# Side-chain replacements in a nanobody designed against Spx

The target was the regulatory protein Spx from Sphingomonadales.

Target sequence: MSNETKMYGISNCDTIKKARNWMEKNGINYVFHDYKKSGISKEKLEMWVMQVGWEALVNKRGTTFRKLPDMVKENIGDDTAVMVMAENPSMIKRPVLEHGDELVVGFKASDYEAAGLTARNS

Starting nanobody, numbered sequentially along the chain: QGQLVESGGGLVQPGGSLRLSCADAGDDLSRYLTAWYRQAPGKERELVARILPDGGMNYADFVKGRFTISRDNAKSTLYLQMNSLKPEDTAMYYCARVVEGSTVYTYWGQGTRVTVSA

The two are predicted to dock like this:
């Protein structure tokens, strides 16, 4: 029964900096996984997509998504989204936080608190 | 958001059936990704089945063929029909709904216990 905390994203993103600052200010231990340095496996993305759905994870507003072939964009679903996110990590919304059974996409301090993130010595 | 309330758990012999229900008095479940999860003692919570907003359904490999997820739009109720139950299905069963806003996260019910024993 591990309450491991893992944060996924891209280290130079403003929202990631805000989330990491919040975690560190509150004394919460976590491991950071940088999509651009290490990529992300299809297996991990499949687990996320099954829990929250592909639309919760794909950033449709960026140029990477807009440059996808029209056929891909018109037929995107769980399987397709996993493939394109694995090949284009910049399309993945960030941060993604894993904490125990909780998966939180995006950052808001109140939502992190609701997910049970508290100082580990408390 | 409202409270998710599960019901229908209980004690049943191997091979038996149960039907779990989940309702949210404050919201209409029919438009959201909703799911059943379970947690056996000493194990991590695991997906059993889900229904997508467009009606698509997915089942975990261990339950495909024995369980059926469904949704009654008129009653805003999520169901899990469990047939051919086995002792390894003993677990707390949770209803879940994906919450979407500035962040995306899962909202959980308190669970209903299913015990399968001879």
């Amino acid at each position: 029964m591990s309450n491991e905390t893992k944060m996924y994203g891209i280290s130079n993103c403003d929202t990631i900096k805000k989330a990491r600052n919040w975690m560190e200010k509150n004394g919460i231990n976590y491991v950071f996984h940088d999509y651009k340095k290490s990529g992300i496996s299809k297996e991990k993305l499949e687990m996320w997509v099954m829990q929250v759905g592909w639309e919760a994870l794909v950033n449709k507003r960026g140029t990477t998504f807009r440059k996808l072939p029209d056929m891909v964009k018109e037929n995107i679903g769980d399987d397709t989204a996993v493939m394109v996110m694995a090949e284009n990590p910049s399309m993945i919304k960030r941060p993604v936080l894993e904490h125990g059974d909780e998966l939180v996409v995006g950052f808001k301090a109140s939502d992190y608190e609701a997910a049970g993130l508290t100082a580990r010595n408390s | 958001q409202g409270q998710l309330v599960e019901s229908g758990g209980g004690l049943v012999q191997p091979g038996g059936s149960l039907r779990l229900s989940c309702a949210d008095a404050g919201d209409d479940l029919s438009r959201y990704l909703t799911a059943w999860y379970r947690q056996a003692p000493g194990k991590e919570r695991e997906l059993v089945a889900r229904i997508l907003p467009d009606g698509g359904m997915n089942y975990a490999d261990f339950v495909k063929g024995r369980f059926t997820i469904s949704r009654d739009n008129a009653k805003s109720t999520l169901y899990l029909q469990m047939n051919s139950l086995k002792p390894e299905d003993t677990a707390m069963y949770y209803c879940a709904r994906v919450v979407e806003g500035s962040t995306v996260y899962t909202y959980w019910g308190q669970g209903t216990r299913v015990t399968v024993s001879a």

All structures were computed, and the effect of each replacement was inferred from how a structure prediction model rated the interface, with nothing measured experimentally.

## Position 50 of CDR2 and the middle of CDR3

The first mutant carried Arg50Glu, in the nanobody's second complementarity-determining region (CDR2), and its predicted binding was much weaker than that of the starting design. Arg50 had packed against target Met50, donated hydrogen bonds to the backbone of target Val49 and Met50, and formed a salt bridge with target Asp78. Glutamate cannot donate those bonds, and its negative charge would probably repel the aspartate. The model could not place the mutant with confidence, so this explanation rested on the old contacts. The starting design remained the template, meaning the best design so far and the basis for the next mutant.

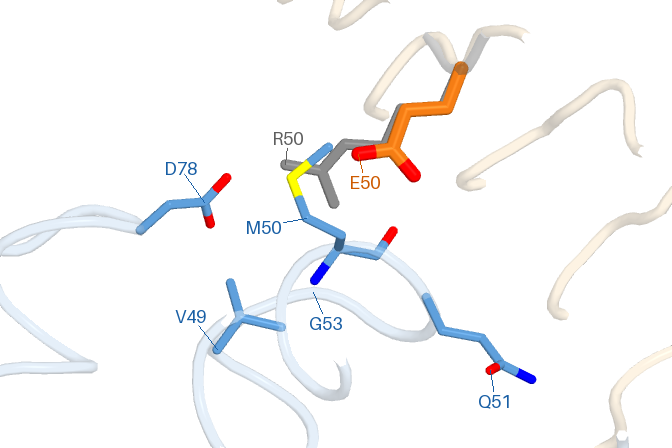
Arg50Glu overlaid on the template's pose near target Val49, Met50 and Asp78, with the old side chain in gray, the new one in orange and target residues in blue. Here and below, any dashes link polar atoms that lie close in one sampled model; the discussion ignores those that don't recur across predictions.

Val104Arg, in CDR3, made the nanobody far less likely to bind, by the model. The binder's valine had rested against Val52 and Ala56, both in helical parts of the target, while its backbone hydrogen-bonded to that of Val105 in a target strand. No reliable pose emerged with arginine. A long, charged side chain was probably hard to fit against this nonpolar patch without disturbing the backbone pairing.

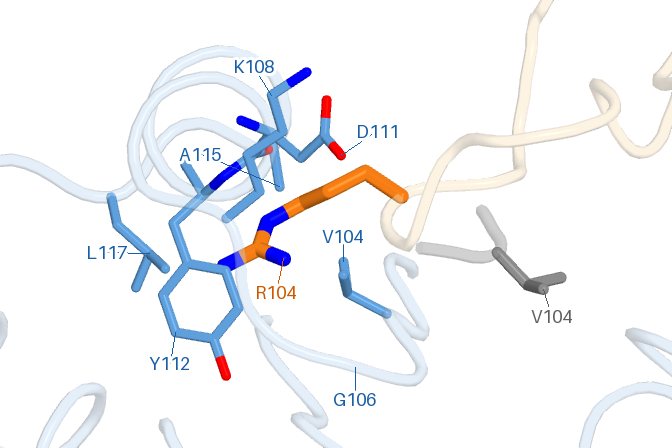
Binder Val104Arg superimposed on the template's pose, with target Val104, Lys108, Asp111 and Tyr112 nearby.

One position earlier in CDR3, Thr103Gln weakened predicted binding. Threonine had lain against the target loop formed by Gly106, Phe107 and Lys108, and had both touched and hydrogen-bonded to target Asp111. Glutamine can also form hydrogen bonds, but its polar group sits farther from the backbone and may have overshot the aspartate. The mutant's placement was too uncertain to confirm this.

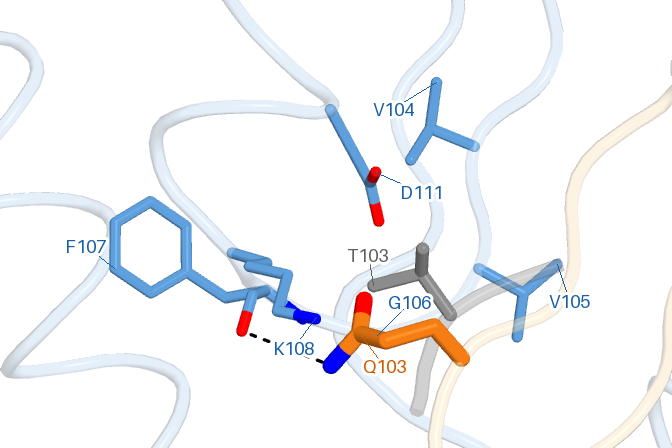
Thr103Gln beside target Gly106, Phe107, Lys108 and Asp111.

With Arg50Tyr in CDR2, predicted binding became much weaker, and the model found no convincing arrangement of the complex. Tyrosine offers bulk and a hydroxyl group, but it is neutral and its ring is rigid. It presumably could not reproduce arginine's simultaneous hold on target Asp78 and on the backbone of target Val49 and Met50.

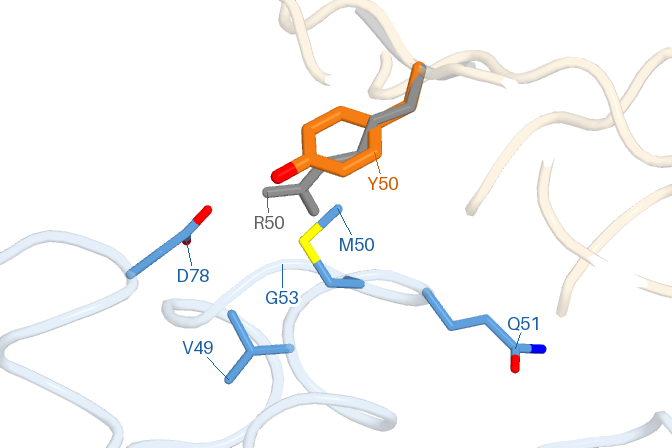
Arg50Tyr laid onto the template's pose, alongside target Val49, Met50 and Asp78.

Ser102Thr, in CDR3, strengthened predicted binding. Serine had only grazed target Val105 and Lys108, whereas threonine packed against that lysine. The neighboring binder residue, Thr103, also gained a contact with target Val104. Threonine keeps serine's hydroxyl and adds a methyl group, which can lie against the hydrocarbon part of a lysine side chain. Its branching close to the backbone may also have steadied the loop. This mutant became the template.

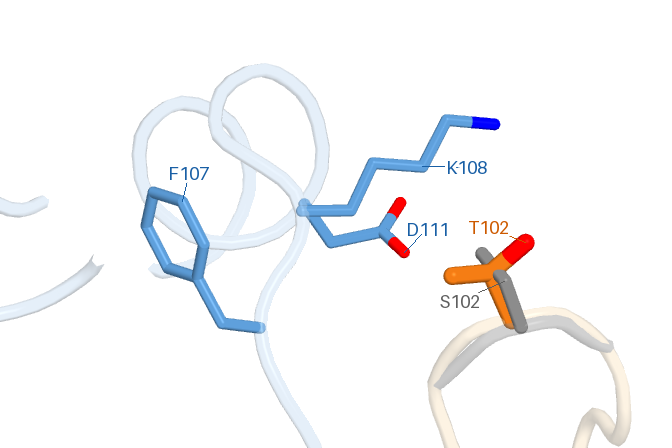
Ser102Thr with target Phe107, Lys108 and Asp111.

## CDR3 along the target's strand and helices

The Tyr105Pro mutant, altered in CDR3, was far less likely to bind than the new template, according to the model. Tyr105 had packed against target Val104 and Asp111, and no dependable pose was obtained without it. Proline removes the aromatic surface and restricts the backbone. Here it may also have distorted the adjacent backbone hydrogen bond between binder Val104 and target Val105, although this mutant could not separate the two effects.

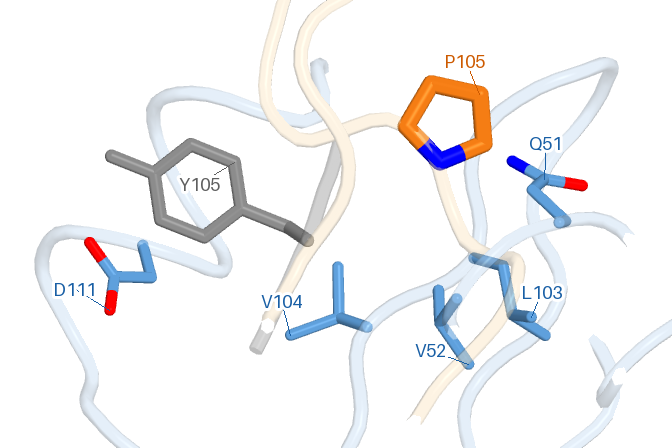
Tyr105Pro overlaid on the template's pose near target Leu103, Val104 and Asp111.

Much weaker predicted binding followed Val98Trp, near the beginning of CDR3. In the template, Val98 touched target Val52, which was also contacted by binder Leu33 and Val104. The mutant could not be positioned reliably. With several side chains already gathered around one target valine, there was probably too little room for tryptophan's double ring, hydrophobic though it is.

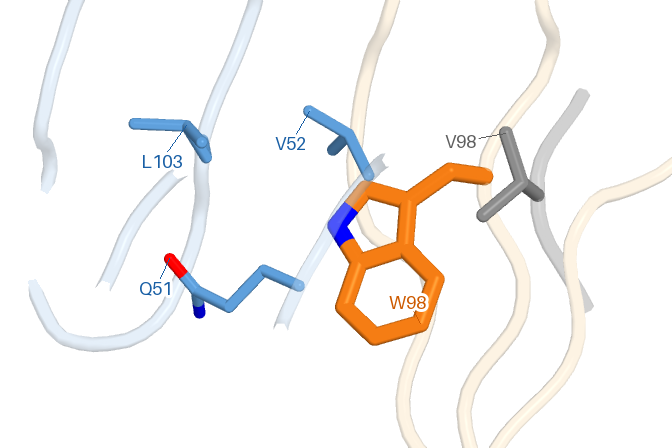
Val98Trp next to target Gln51, Val52 and Leu103.

Thr103Gly removed a CDR3 side chain altogether and left the nanobody less likely to bind, by the model. Threonine's hydrogen bond to target Asp111 disappeared, as did its packing against target Val104 and the loop from Gly106 to Lys108. Glycine made only glancing contact with target Val105 and Asp111. Elsewhere, binder Val104 gained packing against target Val105, and binder Trp108 against target Asp101, but these additions apparently did not make up for the loss.

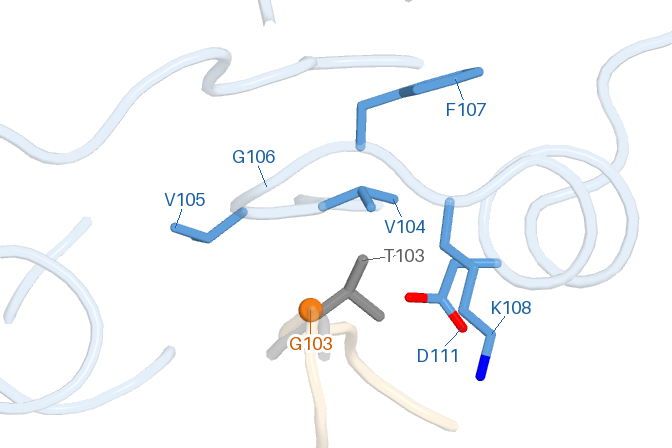
Thr103Gly beside the target segment from Val104 to Lys108 and target Asp111.

Farther along CDR3, Thr106Asp made predicted binding much weaker. Threonine had hydrogen-bonded to target Gln51, and the aspartate mutant gave no trustworthy pose. Aspartate could in principle accept a hydrogen bond from glutamine. However, it lacks threonine's methyl group and carries a charge that is costly to withdraw from water, and either difference might have counted against it.

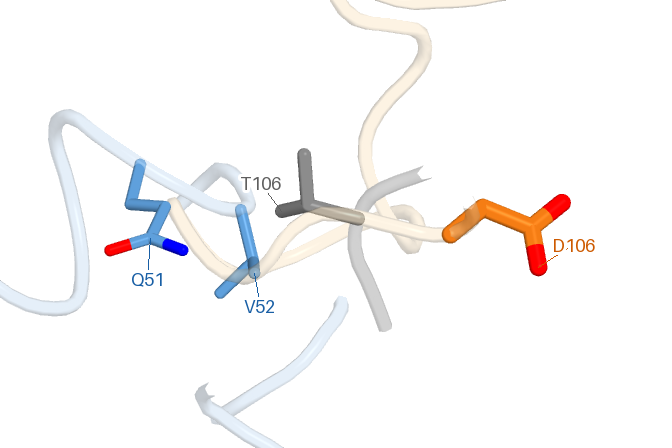
Thr106Asp superimposed on the template's pose, with target Gln51 and Val52.

At the same position, Thr106Ile made predicted binding much stronger. The hydrogen bond to target Gln51 was lost, and isoleucine packed against that residue instead. Isoleucine shares threonine's branched shape but is larger and entirely nonpolar. Taken with the aspartate result, this suggested that the site rewarded nonpolar packing more than polarity. Even a polar residue such as glutamine has methylene groups to pack against, and a surface hydrogen bond may add little because water can satisfy both partners. The mutant, carrying Ser102Thr and Thr106Ile, became the template.

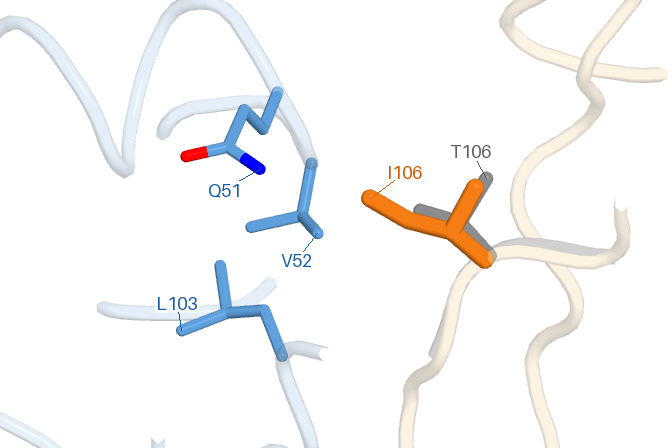
Thr106Ile with target Gln51, Val52 and Leu103.

## CDR2 and the helix bearing target Met50

By the model, Arg50Phe left the nanobody far less likely to bind than this template. Phenylalanine might have supplied a surface for target Met50, but its side chain can neither hydrogen-bond to the target backbone nor pair with the charge of target Asp78. The complex was not confidently predicted. Nonpolar bulk alone seemed a poor substitute for arginine at this position.

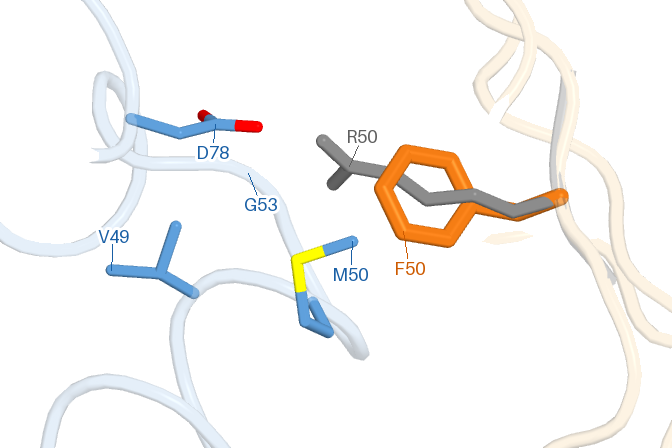
Arg50Phe laid onto the template's pose near target Val49, Met50, Gly53 and Asp78.

Predicted binding was also much weaker with Arg50Ser, for which the model settled on no clear pose. Serine is polar but probably too short to span the distance to the target's helix backbone and Asp78. Because so small a residue is unlikely to clash, the result pointed to the loss of arginine's interactions as the difficulty common to the replacements here.

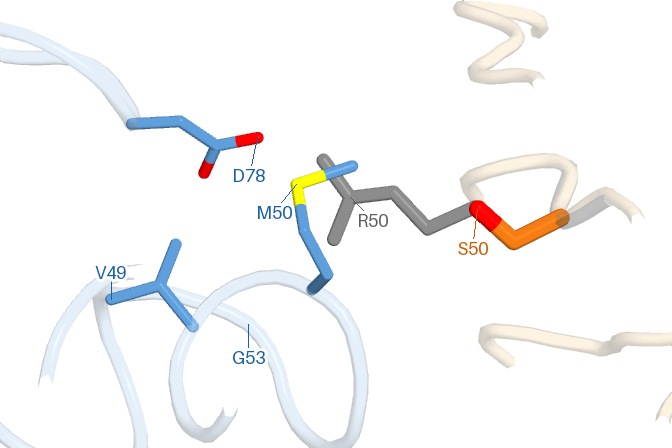
Arg50Ser overlaid on the template's pose, with target Val49, Met50 and Asp78.

Asn58Ile, also in CDR2, produced a mutant that the model judged far less likely to bind. Asparagine had packed against target Met50, and isoleucine did the same, so the contacts did not explain the result. Placing a hydrophobic side chain beside a methionine was no guarantee of a better prediction.

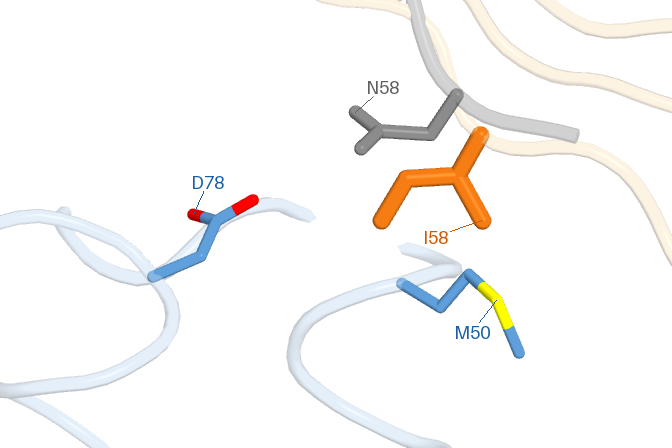
Asn58Ile near target Met50 and Asp78.

## The CDR3 contacts and the CDR2 salt bridge

The CDR3 replacement Val104Trp greatly weakened predicted binding. The binder's valine had fitted against target Val52 and Ala56 while pairing its backbone with target Val105, and with tryptophan the pose became uncertain. Since both charged arginine and largely nonpolar tryptophan fared poorly here, excess size was the simplest shared explanation. Loss of valine's preference for an extended backbone may have contributed.

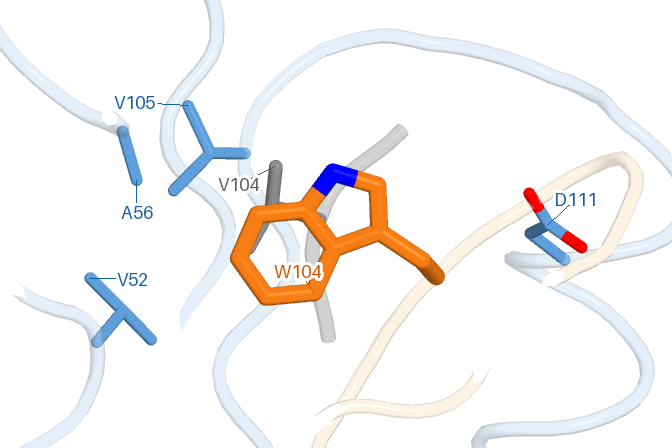
Binder Val104Trp superimposed on the template's pose among target Val52, Ala56, Val105 and Asp111.

With Thr103Leu in CDR3, the nanobody was less likely to bind, by the model. Leucine kept the packing against target Val104, Gly106, Phe107 and Asp111, and it reached target Tyr112. However, it gave up the contact with target Lys108 and the hydrogen bond to Asp111, and binder Tyr105 no longer packed against that aspartate. Together, the glutamine, glycine and leucine mutants suggested that this position suited a compact side chain with a hydroxyl close to the backbone.

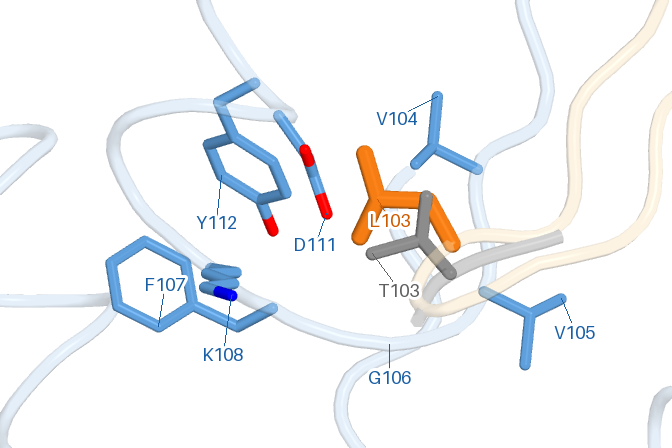
Thr103Leu with target Val104, Gly106, Phe107, Lys108, Asp111 and Tyr112.

Arg50Lys, in CDR2, gave much weaker predicted binding and no reliable pose. Lysine keeps the positive charge, but it is shorter than arginine and ends in a single amino group. Arginine's flat guanidinium group donates hydrogen bonds in several directions, which probably let it engage target Asp78 and the backbone of target Val49 and Met50 at once. Charge alone appeared insufficient.

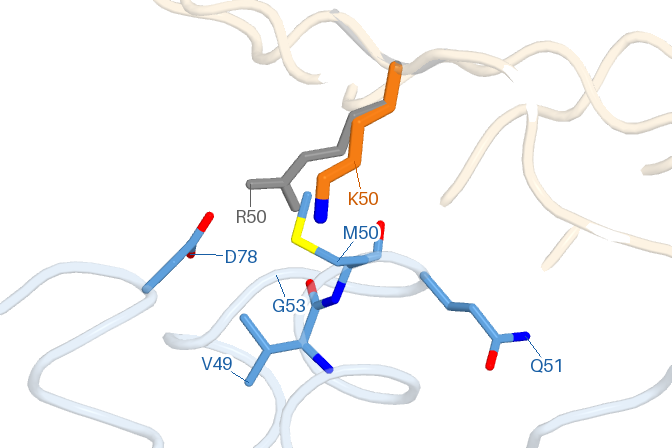
Arg50Lys laid onto the template's pose beside target Val49, Met50 and Asp78.

## The interface as a whole

The best design of the series carried Ser102Thr and Thr106Ile, both in CDR3. Its predicted binding was much stronger than that of the starting nanobody, and its interface was modelled with confidence.

Final sequence: QGQLVESGGGLVQPGGSLRLSCADAGDDLSRYLTAWYRQAPGKERELVARILPDGGMNYADFVKGRFTISRDNAKSTLYLQMNSLKPEDTAMYYCARVVEGTTVYIYWGQGTRVTVSA

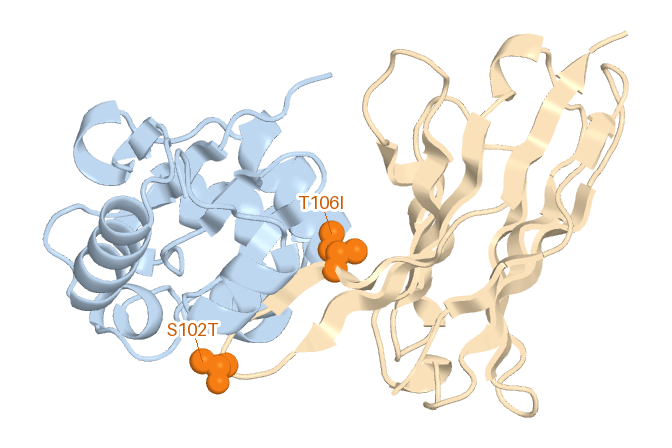
The final complex, with the target in pale blue, the nanobody in pale orange and the side chains introduced by Ser102Thr and Thr106Ile as orange spheres.

The predictions favored a binder that held the target's helical surface through CDR2 and ran CDR3 along the neighboring strand and loop. In CDR2, they favored arginine at position 50, linking target Asp78 with the backbone of target Val49 and Met50, and asparagine over isoleucine at position 58. In CDR3, they favored threonine at 102 against target Lys108, and threonine at 103 for its packing and its hydrogen bond to target Asp111. Compact valines suited positions 98 and 104 around target Val52, tyrosine suited 105 against target Val104 and Asp111, and nonpolar isoleucine suited 106 against target Gln51.

The remaining contacts were never varied, so their importance was untested. Binder Leu33 and Leu47 packed against target Val52 and Met50, respectively, binder Arg45 formed a salt bridge with target Asp101, and binder Trp108 hydrogen-bonded to target Glu102.

The predictions disfavored every replacement tried for binder Arg50, even lysine, and every one tried for Thr103. They also argued against bulky side chains at binder positions 98 and 104, proline at 105 and a negative charge at 106. What they rewarded was a modest addition of nonpolar surface at 102 and 106, with the arginine contacts and the CDR3 backbone pairing left intact.